Editing a nanobody against a Thermomonospora transglycosylase domain protein

A tryptophan, the second-to-last residue of the target chain, offers its broad aromatic ring from a loop in the binding site. The target is a transglycosylase SLT domain-containing protein from Thermomonospora, and the binder is a nanobody (VHH). Every structure and outcome described here comes from prediction, and none has been measured.

Target sequence: MTVALVPTVTASEQAVAAIPAQPARQPAGISAASSAPRQHVHSSAPQRRGHPSVPLRHAYRQRLARADRNRLLARKIVRRHGGGPRQYRCLDRLWTSESGWNHRAHNPDSGAYGIPQALPGDKMARSGDDWRTNPRTQIRWGLLYIDIRYGTPCRAWAYFRDNGWY

Starting nanobody: QVQLVESGGGLVQPGGSLRLSCAASGSTSGIVEEGWYRQAPGEQRESVASMMMNRTTFYADSVKGRFTISRDNAKNTVALQMNSLKPEDTAVYYCHAEVRSRRRAGNYWGQGTQVTVSS

Backbone model:
Amino acid sequence: MTVALVPTVTASEQAVAAIPAQPARQPAGISAASSAPRQHVHSSAPQRRGHPSVPLRHAYRQRLARADRNRLLARKIVRRHGGGPRQYRCLDRLWTSESGWNHRAHNPDSGAYGIPQALPGDKMARSGDDWRTNPRTQIRWGLLYIDIRYGTPCRAWAYFRDNGWY
Amino acid sequence: QVQLVESGGGLVQPGGSLRLSCAASGSTSGIVEEGWYRQAPGEQRESVASMMMNRTTFYADSVKGRFTISRDNAKNTVALQMNSLKPEDTAVYYCHAEVRSRRRAGNYWGQGTQVTVSS
């Protein structure tokens, strides 16, 4: 097995931007959902929007707390593998845009799933069978994808800014 | 866009071998990963083997050492050599390609080819 230092050159040969989607499906779902990372639950809130009930507010806070735990987990993993604060900031921007760090984020049109918005989502099973529910599994998979395809999170973020997908 | 056609499935005895082939046609320049998934009746689809552009490979634990993925860039084909087949390898095998480009992105699937390993 050839261990590749994935050259940036390989990634740049793919340098034409389009929103990732199946041709038979709506291509836009990932970017719209990801572009509002501070947003509430992606599903419709109960019909108490003008005066949110305590259960709705509690659920919103829990979701934000889970996203923050996911960020902290990824920061530790990046640091363990030699990445500095700049690389983590790029990763944070990228995955905020993709999923808002929601490890259960799902694009029903494309099938993209989880923190990195893997496409299809079940390829994350390569990093663990618990990929649907375990943010560590998703983060490990996503960091491997970034390493192989782009080399660094900052290169992946730059590509995403230019192309709308990574 | 990208069309994938599998071949090589069939019926084989335990311990036997099969070679699956997948021909890709259409706008293939954006393929960033390709490989094989399988699905048995009543089960969820699982990734079997794949190859990224940098030739990094993945194999499911259940097939490591028995299956080998390979690629012919000139013909845009990817092959799965399956040795030492077991009844639990019985499934429909699907070729898969992930495409990422400015105008196209998504997953492309073949129609599937049946592999049956009779005990």

Numbering is sequential along each chain and follows no antibody scheme. Edits are always to the binder, and each candidate is built from and compared with the parent, the best design so far.

At the start, binder E33 in CDR1 forms salt bridges with target K123 and R126, and binder E98 in CDR3 also pairs with that lysine. The binder's CDR2 rests on target I148, while its CDR3 reaches target L119, P120 and W165. The framework takes part too, with binder R45 pairing with target D122.

The first candidate is M52F/N107S. In the parent, M52 in CDR2 lies against target I148, and N107 in CDR3 against target L119 and P120. The candidate is superior by the score and becomes the parent. In a shifted pose, F52 contacts target Y145 as well as I148, while S107 only grazes target S110, L119 and P120. An aromatic ring plausibly covers the hydrophobic helix surface better than methionine does, though the two edits cannot be separated.

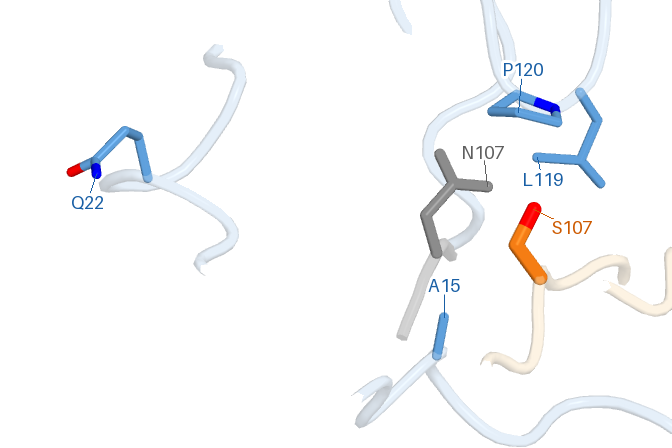
N107S is shown with the old side chain in gray, the new one in orange, and target A15, Q22, L119 and P120 in blue. Dashes in these pictures mark polar contacts in a single prediction; the text counts only contacts that most of the models share.

Next comes T56Y/G106W. T56 in CDR2 rests on target I148, and G106 in CDR3 brushes target E13, S110 and L119. This pair is far inferior by the score. The prediction cannot place the binder reliably, so there are no new contacts to read. Large rings may simply not fit where small residues sit close to the target.

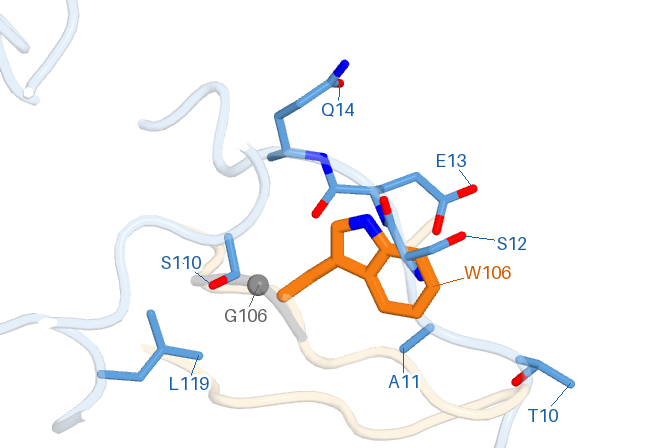
G106W is laid onto the parent's pose near target E13, S110 and L119.

R104G/A105L/S107A edits CDR3 alone. R104 has no lasting target contact, A105 lightly touches target E13, S110 and L119, and S107 skims target S110, L119 and P120. By the score, the candidate is inferior. L105 now leans on target W165 and A107 on target L119. As the pose shifts, binder R102 also reaches the tryptophan, but binder R100 leaves the leucine. That loss, or extra loop flexibility from glycine, may outweigh the new packing.

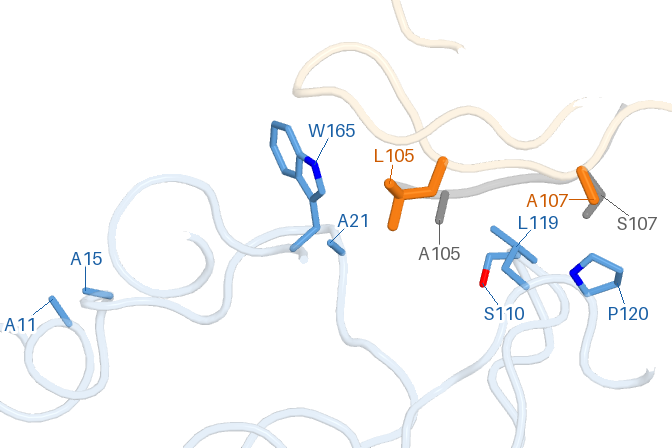
A105L and S107A appear with target S110, L119, P120 and W165.

In N54Y/S101E, the CDR2 residue N54 starts out hydrogen bonded to the backbone of target I148, while S101 in CDR3 just reaches target W165. The result is far inferior by the score. The pose shifts, Y54 finds no steady partner, and E101 stays at the edge of the tryptophan. Losing the hydrogen bond is a likely cost, since tyrosine cannot put a donor where the short asparagine amide does.

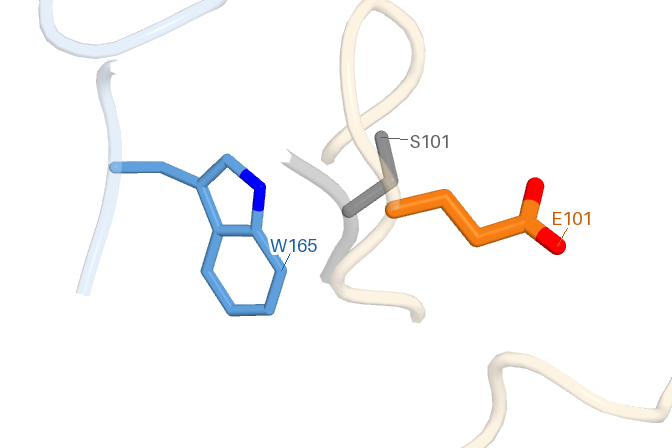
S101E is shown beside target W165, with the parent laid onto the new pose.

V32E/S107I replaces a CDR1 valine that sits against target R149 and W165, along with the serine near target L119 and P120. It proves far inferior by the score. Locally the edits look attractive: E32 forms a salt bridge with target R149, and I107 fits against the leucine and proline. But the pose shifts, and despite some gains elsewhere, binder N54 and T56 lose target I148 and binder H96 loses target P120. The new contacts seem to come at the expense of more useful ones.

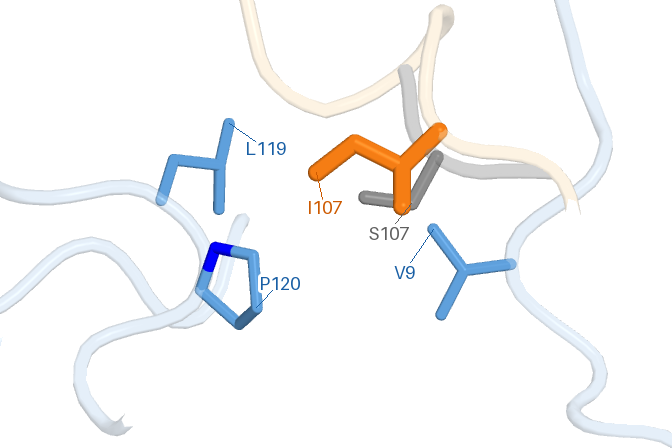
S107I is shown with target V9, L119 and P120, with the parent laid onto the new pose.

G30T/S101F changes a CDR1 glycine with no stable target contact and the serine that grazes target W165. This candidate is inferior by the score. The binder adopts a different pose, yet T30 gains no partner and F101 still only brushes the tryptophan. These contacts do not explain the decline.

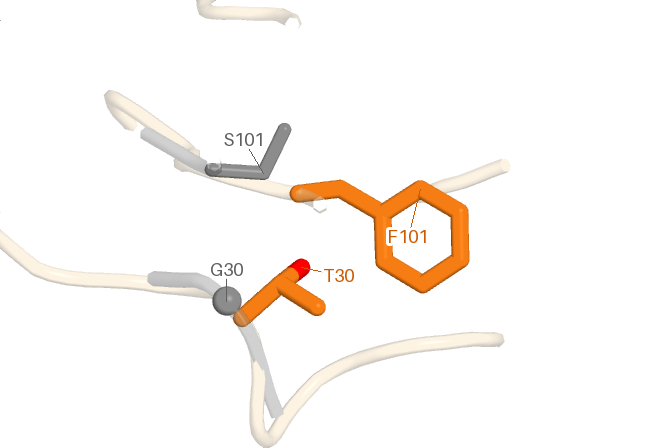
S101F and G30T are shown with the parent laid onto the new pose and no target residue close enough to draw.

E98W/R104M/Y108R returns to CDR3. E98 pairs with target K123 and lies against target L119, R104 has no steady partner, and Y108 rests on target E13, hydrogen bonding to its side chain and backbone. By the score this is far inferior. No dependable pose emerges. Replacing a charge partner with a bulky ring is a plausible cause, as is losing the tyrosine's interactions.

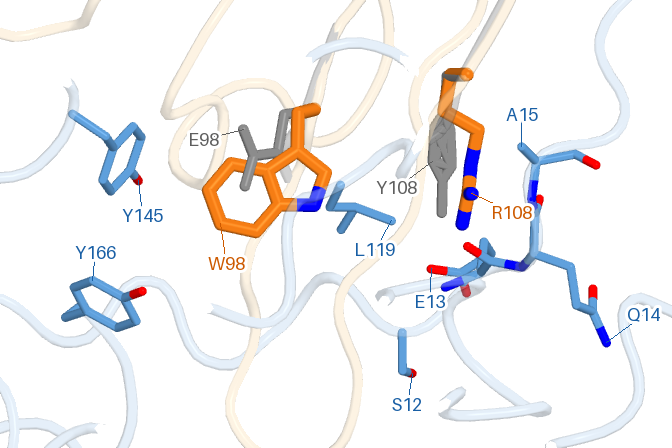
E98W and Y108R are laid onto the parent's pose near target E13, L119, Y145 and Y166.

S50T/F52I makes two conservative-looking edits in CDR2. S50 hydrogen bonds to target R126, and F52 covers target Y145 and I148. The candidate comes out far inferior by the score. T50 scarcely reaches the arginine, and I52 keeps only target I148. In the shifted pose, binder F58 gains target L144 and I148, but binder N54 and R100 lose their bonds to the backbone of target I148 and Q117 respectively. Both new side chains branch near the backbone, which may suit this surface less well than a small hydroxyl and a flat ring.

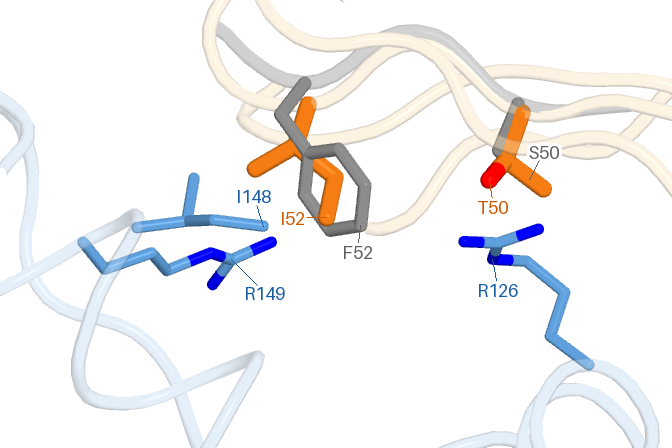
F52I and S50T are shown with target R126, I148 and R149, with the parent laid onto the new pose.

In E34M/R55G/A105L, neither E34 in CDR1 nor R55 in CDR2 has a steady target contact, and A105 grazes target E13, S110 and L119. The candidate is superior by the score, so these edits join M52F/N107S in the parent. M34 and G55 still lack partners, and L105 only brushes target S110, L119 and W165. The pose shifts, however: binder E98 and R100 gain hydrogen bonds to target Y145, and R100 also bonds to the backbone of target Y166. The benefit is probably indirect, through better seating of the loops. No single edit can be credited, and A105L also appears in an earlier, inferior candidate.

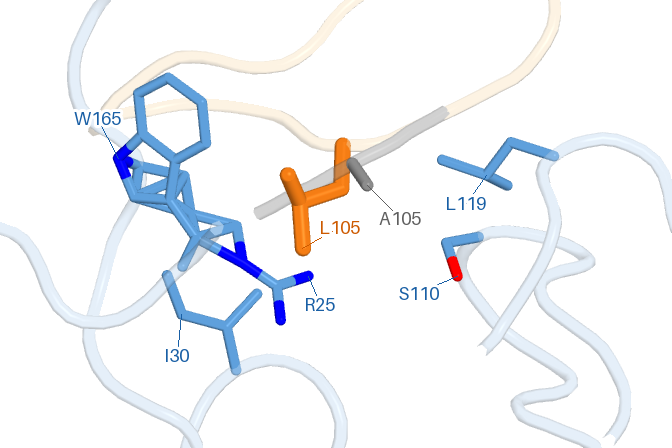
A105L is shown near target S110, L119 and W165, with the previous parent laid onto the new pose.

S29G/T56F/Y59K follows. T56 sits against target I148, whereas S29 in CDR1 and Y59 in CDR2 have no regular partners. It is far inferior by the score. F56 still meets the isoleucine and the other two remain unengaged, but the overall pose is different. Both aromatic replacements of binder T56 accompany large declines, which suggests that a ring is hard to accommodate here.

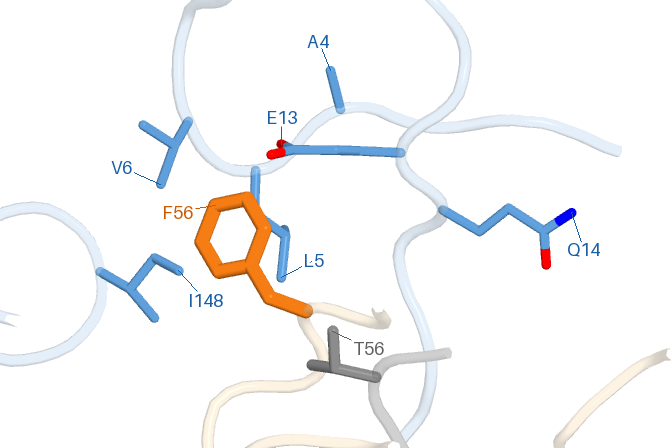
T56F appears with target A4, L5, V6, E13, Q14 and I148.

F58Y/Y59Q/S101D alters the CDR2 phenylalanine lying on target R126, its unengaged neighbor, and the serine beside target W165. The outcome is far inferior by the score. The edited positions keep much the same contacts, but the pose shifts, and target Y145 loses both its packing with binder F52 and its hydrogen bond with binder E98. That disturbance is a plausible reason, though which edit causes it is unclear.

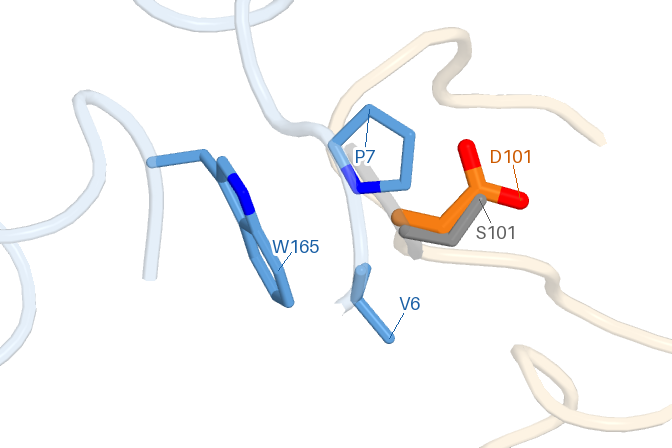
S101D is shown with target V6, P7 and W165, with the parent laid onto the new pose.

Y59E/R100K combines an edit at the unengaged Y59 with one at a well-connected CDR3 residue. R100 hydrogen bonds to target Y145 and the backbone of target Q117 and Y166, lies along target L119 and W165, and sits near the like-charged target R149. The candidate is about level by the score, and the parent stays. K100 keeps these contacts except those with Q117 and L119, and binder R102 gains target W165 as the pose shifts. Lysine, also long and positive, seems able to do much of arginine's work.

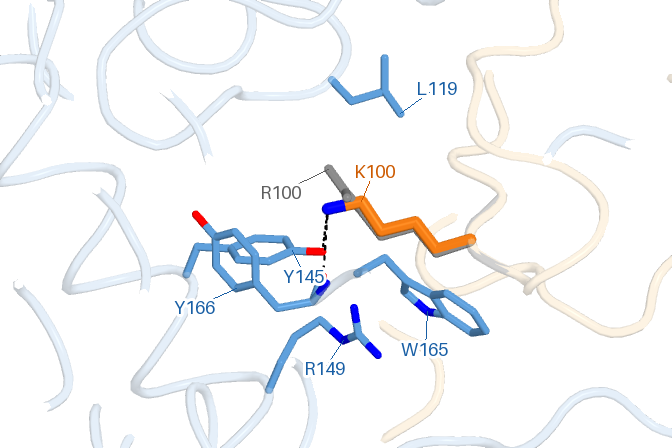
R100K is shown with target L119, Y145, R149, W165 and Y166, with the parent laid onto the new pose.

S101R/G106R replaces two small CDR3 residues, the first grazing target W165 and the second target S110 and L119. By the score, it is far inferior. The binder's placement becomes too uncertain to interpret. Crowding at position 106 would fit the G106W result, and more positive charge in an already arginine-rich loop may also be unfavorable.

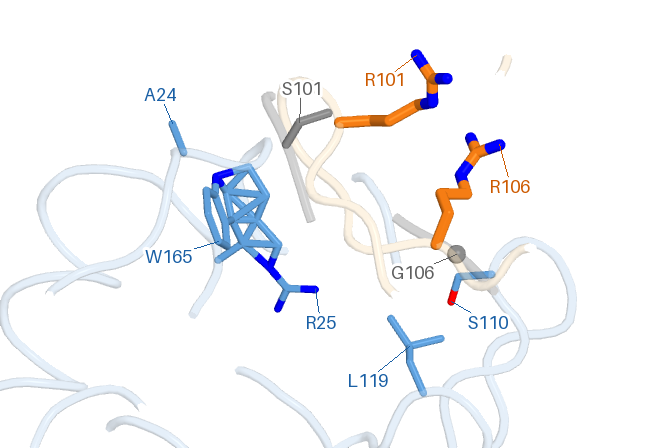
G106R and S101R are laid onto the parent's pose near target R25, S110, L119 and W165.

E33D/T57R/Y59H shortens the glutamate that bridges target K123 and R126 and changes two CDR2 residues without steady contacts. This candidate is far inferior by the score. D33 keeps the salt bridges, and R57 and H59 find no partners. The pose shifts, however, separating binder F52 from target R149 and breaking the hydrogen bonds from binder N54 to target I148 and from binder E98 to target Y145. A shorter acid may pull the binder out of position to reach the same charges, though the other edits could contribute.

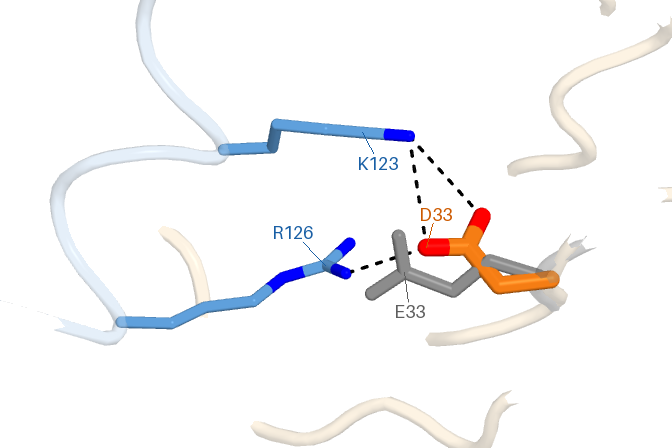
E33D is shown with target K123 and R126, with the parent laid onto the new pose.

R103G/L105K edits a CDR3 arginine with no lasting contact and the leucine that skims target S110, L119 and W165. It is inferior by the score. In a different pose, K105 lies against the tryptophan and G103 just reaches it. A more flexible loop may settle differently, and extra contact with target W165 again appears insufficient to improve a design.

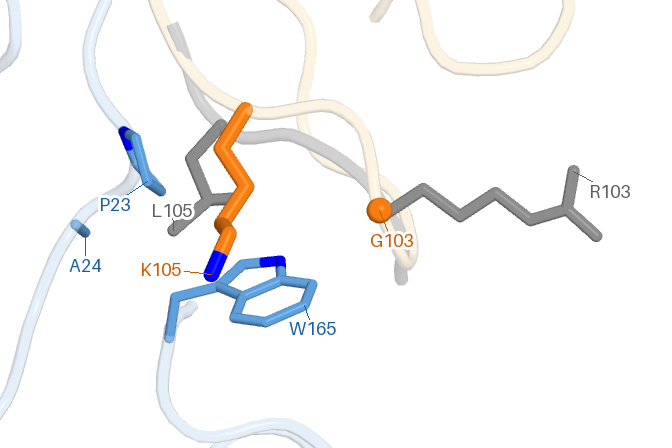
L105K and R103G are shown with target P23, A24 and W165, with the parent laid onto the new pose.

In F52L/Y59D/E98P, the parent's F52 spans target Y145, I148 and R149, and Y59 is unengaged. E98 pairs with target K123, hydrogen bonds to target Y145, and rests against that tyrosine and target L119. The candidate is far inferior by the score. It yields no trustworthy pose. Proline removes the carboxylate and constrains the backbone, while leucine gives up the ring, and either could undo the interface.

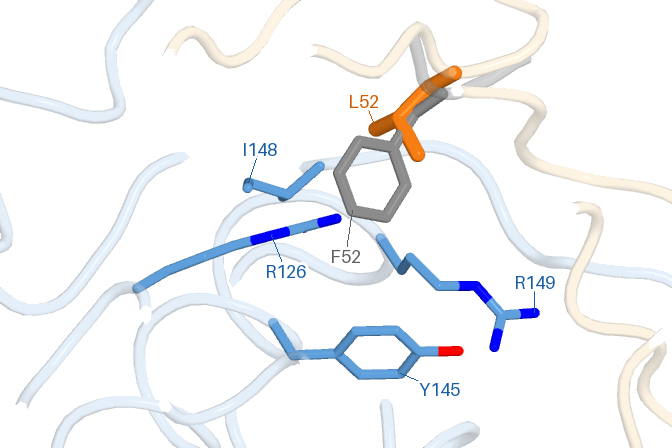
F52L is laid onto the parent's pose near target R126, Y145, I148 and R149.

The best design overall is E34M/M52F/R55G/A105L/N107S. It is far superior to the start by the score, and its interface is predicted with confidence.

Final nanobody: QVQLVESGGGLVQPGGSLRLSCAASGSTSGIVEMGWYRQAPGEQRESVASMFMNGTTFYADSVKGRFTISRDNAKNTVALQMNSLKPEDTAVYYCHAEVRSRRRLGSYWGQGTQVTVSS

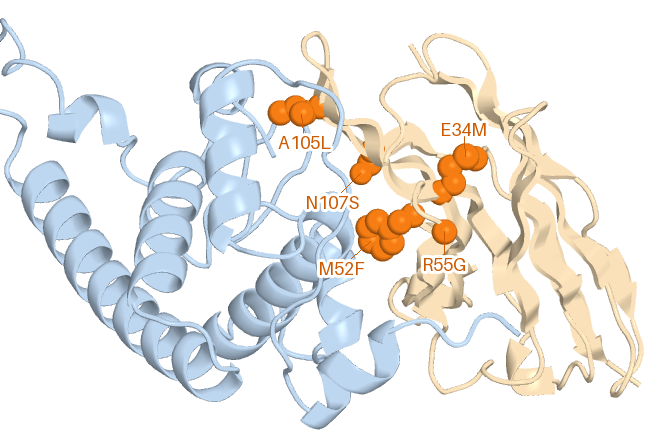
The whole final complex shows the target in pale blue and the binder in pale orange, with side chains that differ from the start as orange spheres.

Because every candidate combines edits, the preferences of single positions remain inferences. On the target helix bearing Y145, I148 and R149, the predictions favor an aromatic ring at binder position 52, supported by compact V32 and T56 and by N54 as a hydrogen bond partner for the target backbone. At target D122, K123 and R126, they favor complementary charges from binder R45, E33 and E98, with glutamate's full reach at position 33. The small hydroxyls of binder S47 and S50 and the ring of F58 complete the contacts with target R126.

Along the target's loops, the predictions favor binder H96 and W109 against target P120, and a long, positive side chain at binder position 100, arginine or perhaps lysine, linking target W165 and Y166 with Y145. They lean against rings at binder positions 54 and 56, bulk at 106, and replacing binder E98 or S101. Edits outside the direct contacts can accompany improvement, but a new salt bridge or extra packing is not favored when it dislodges the binder from target Y145 and I148.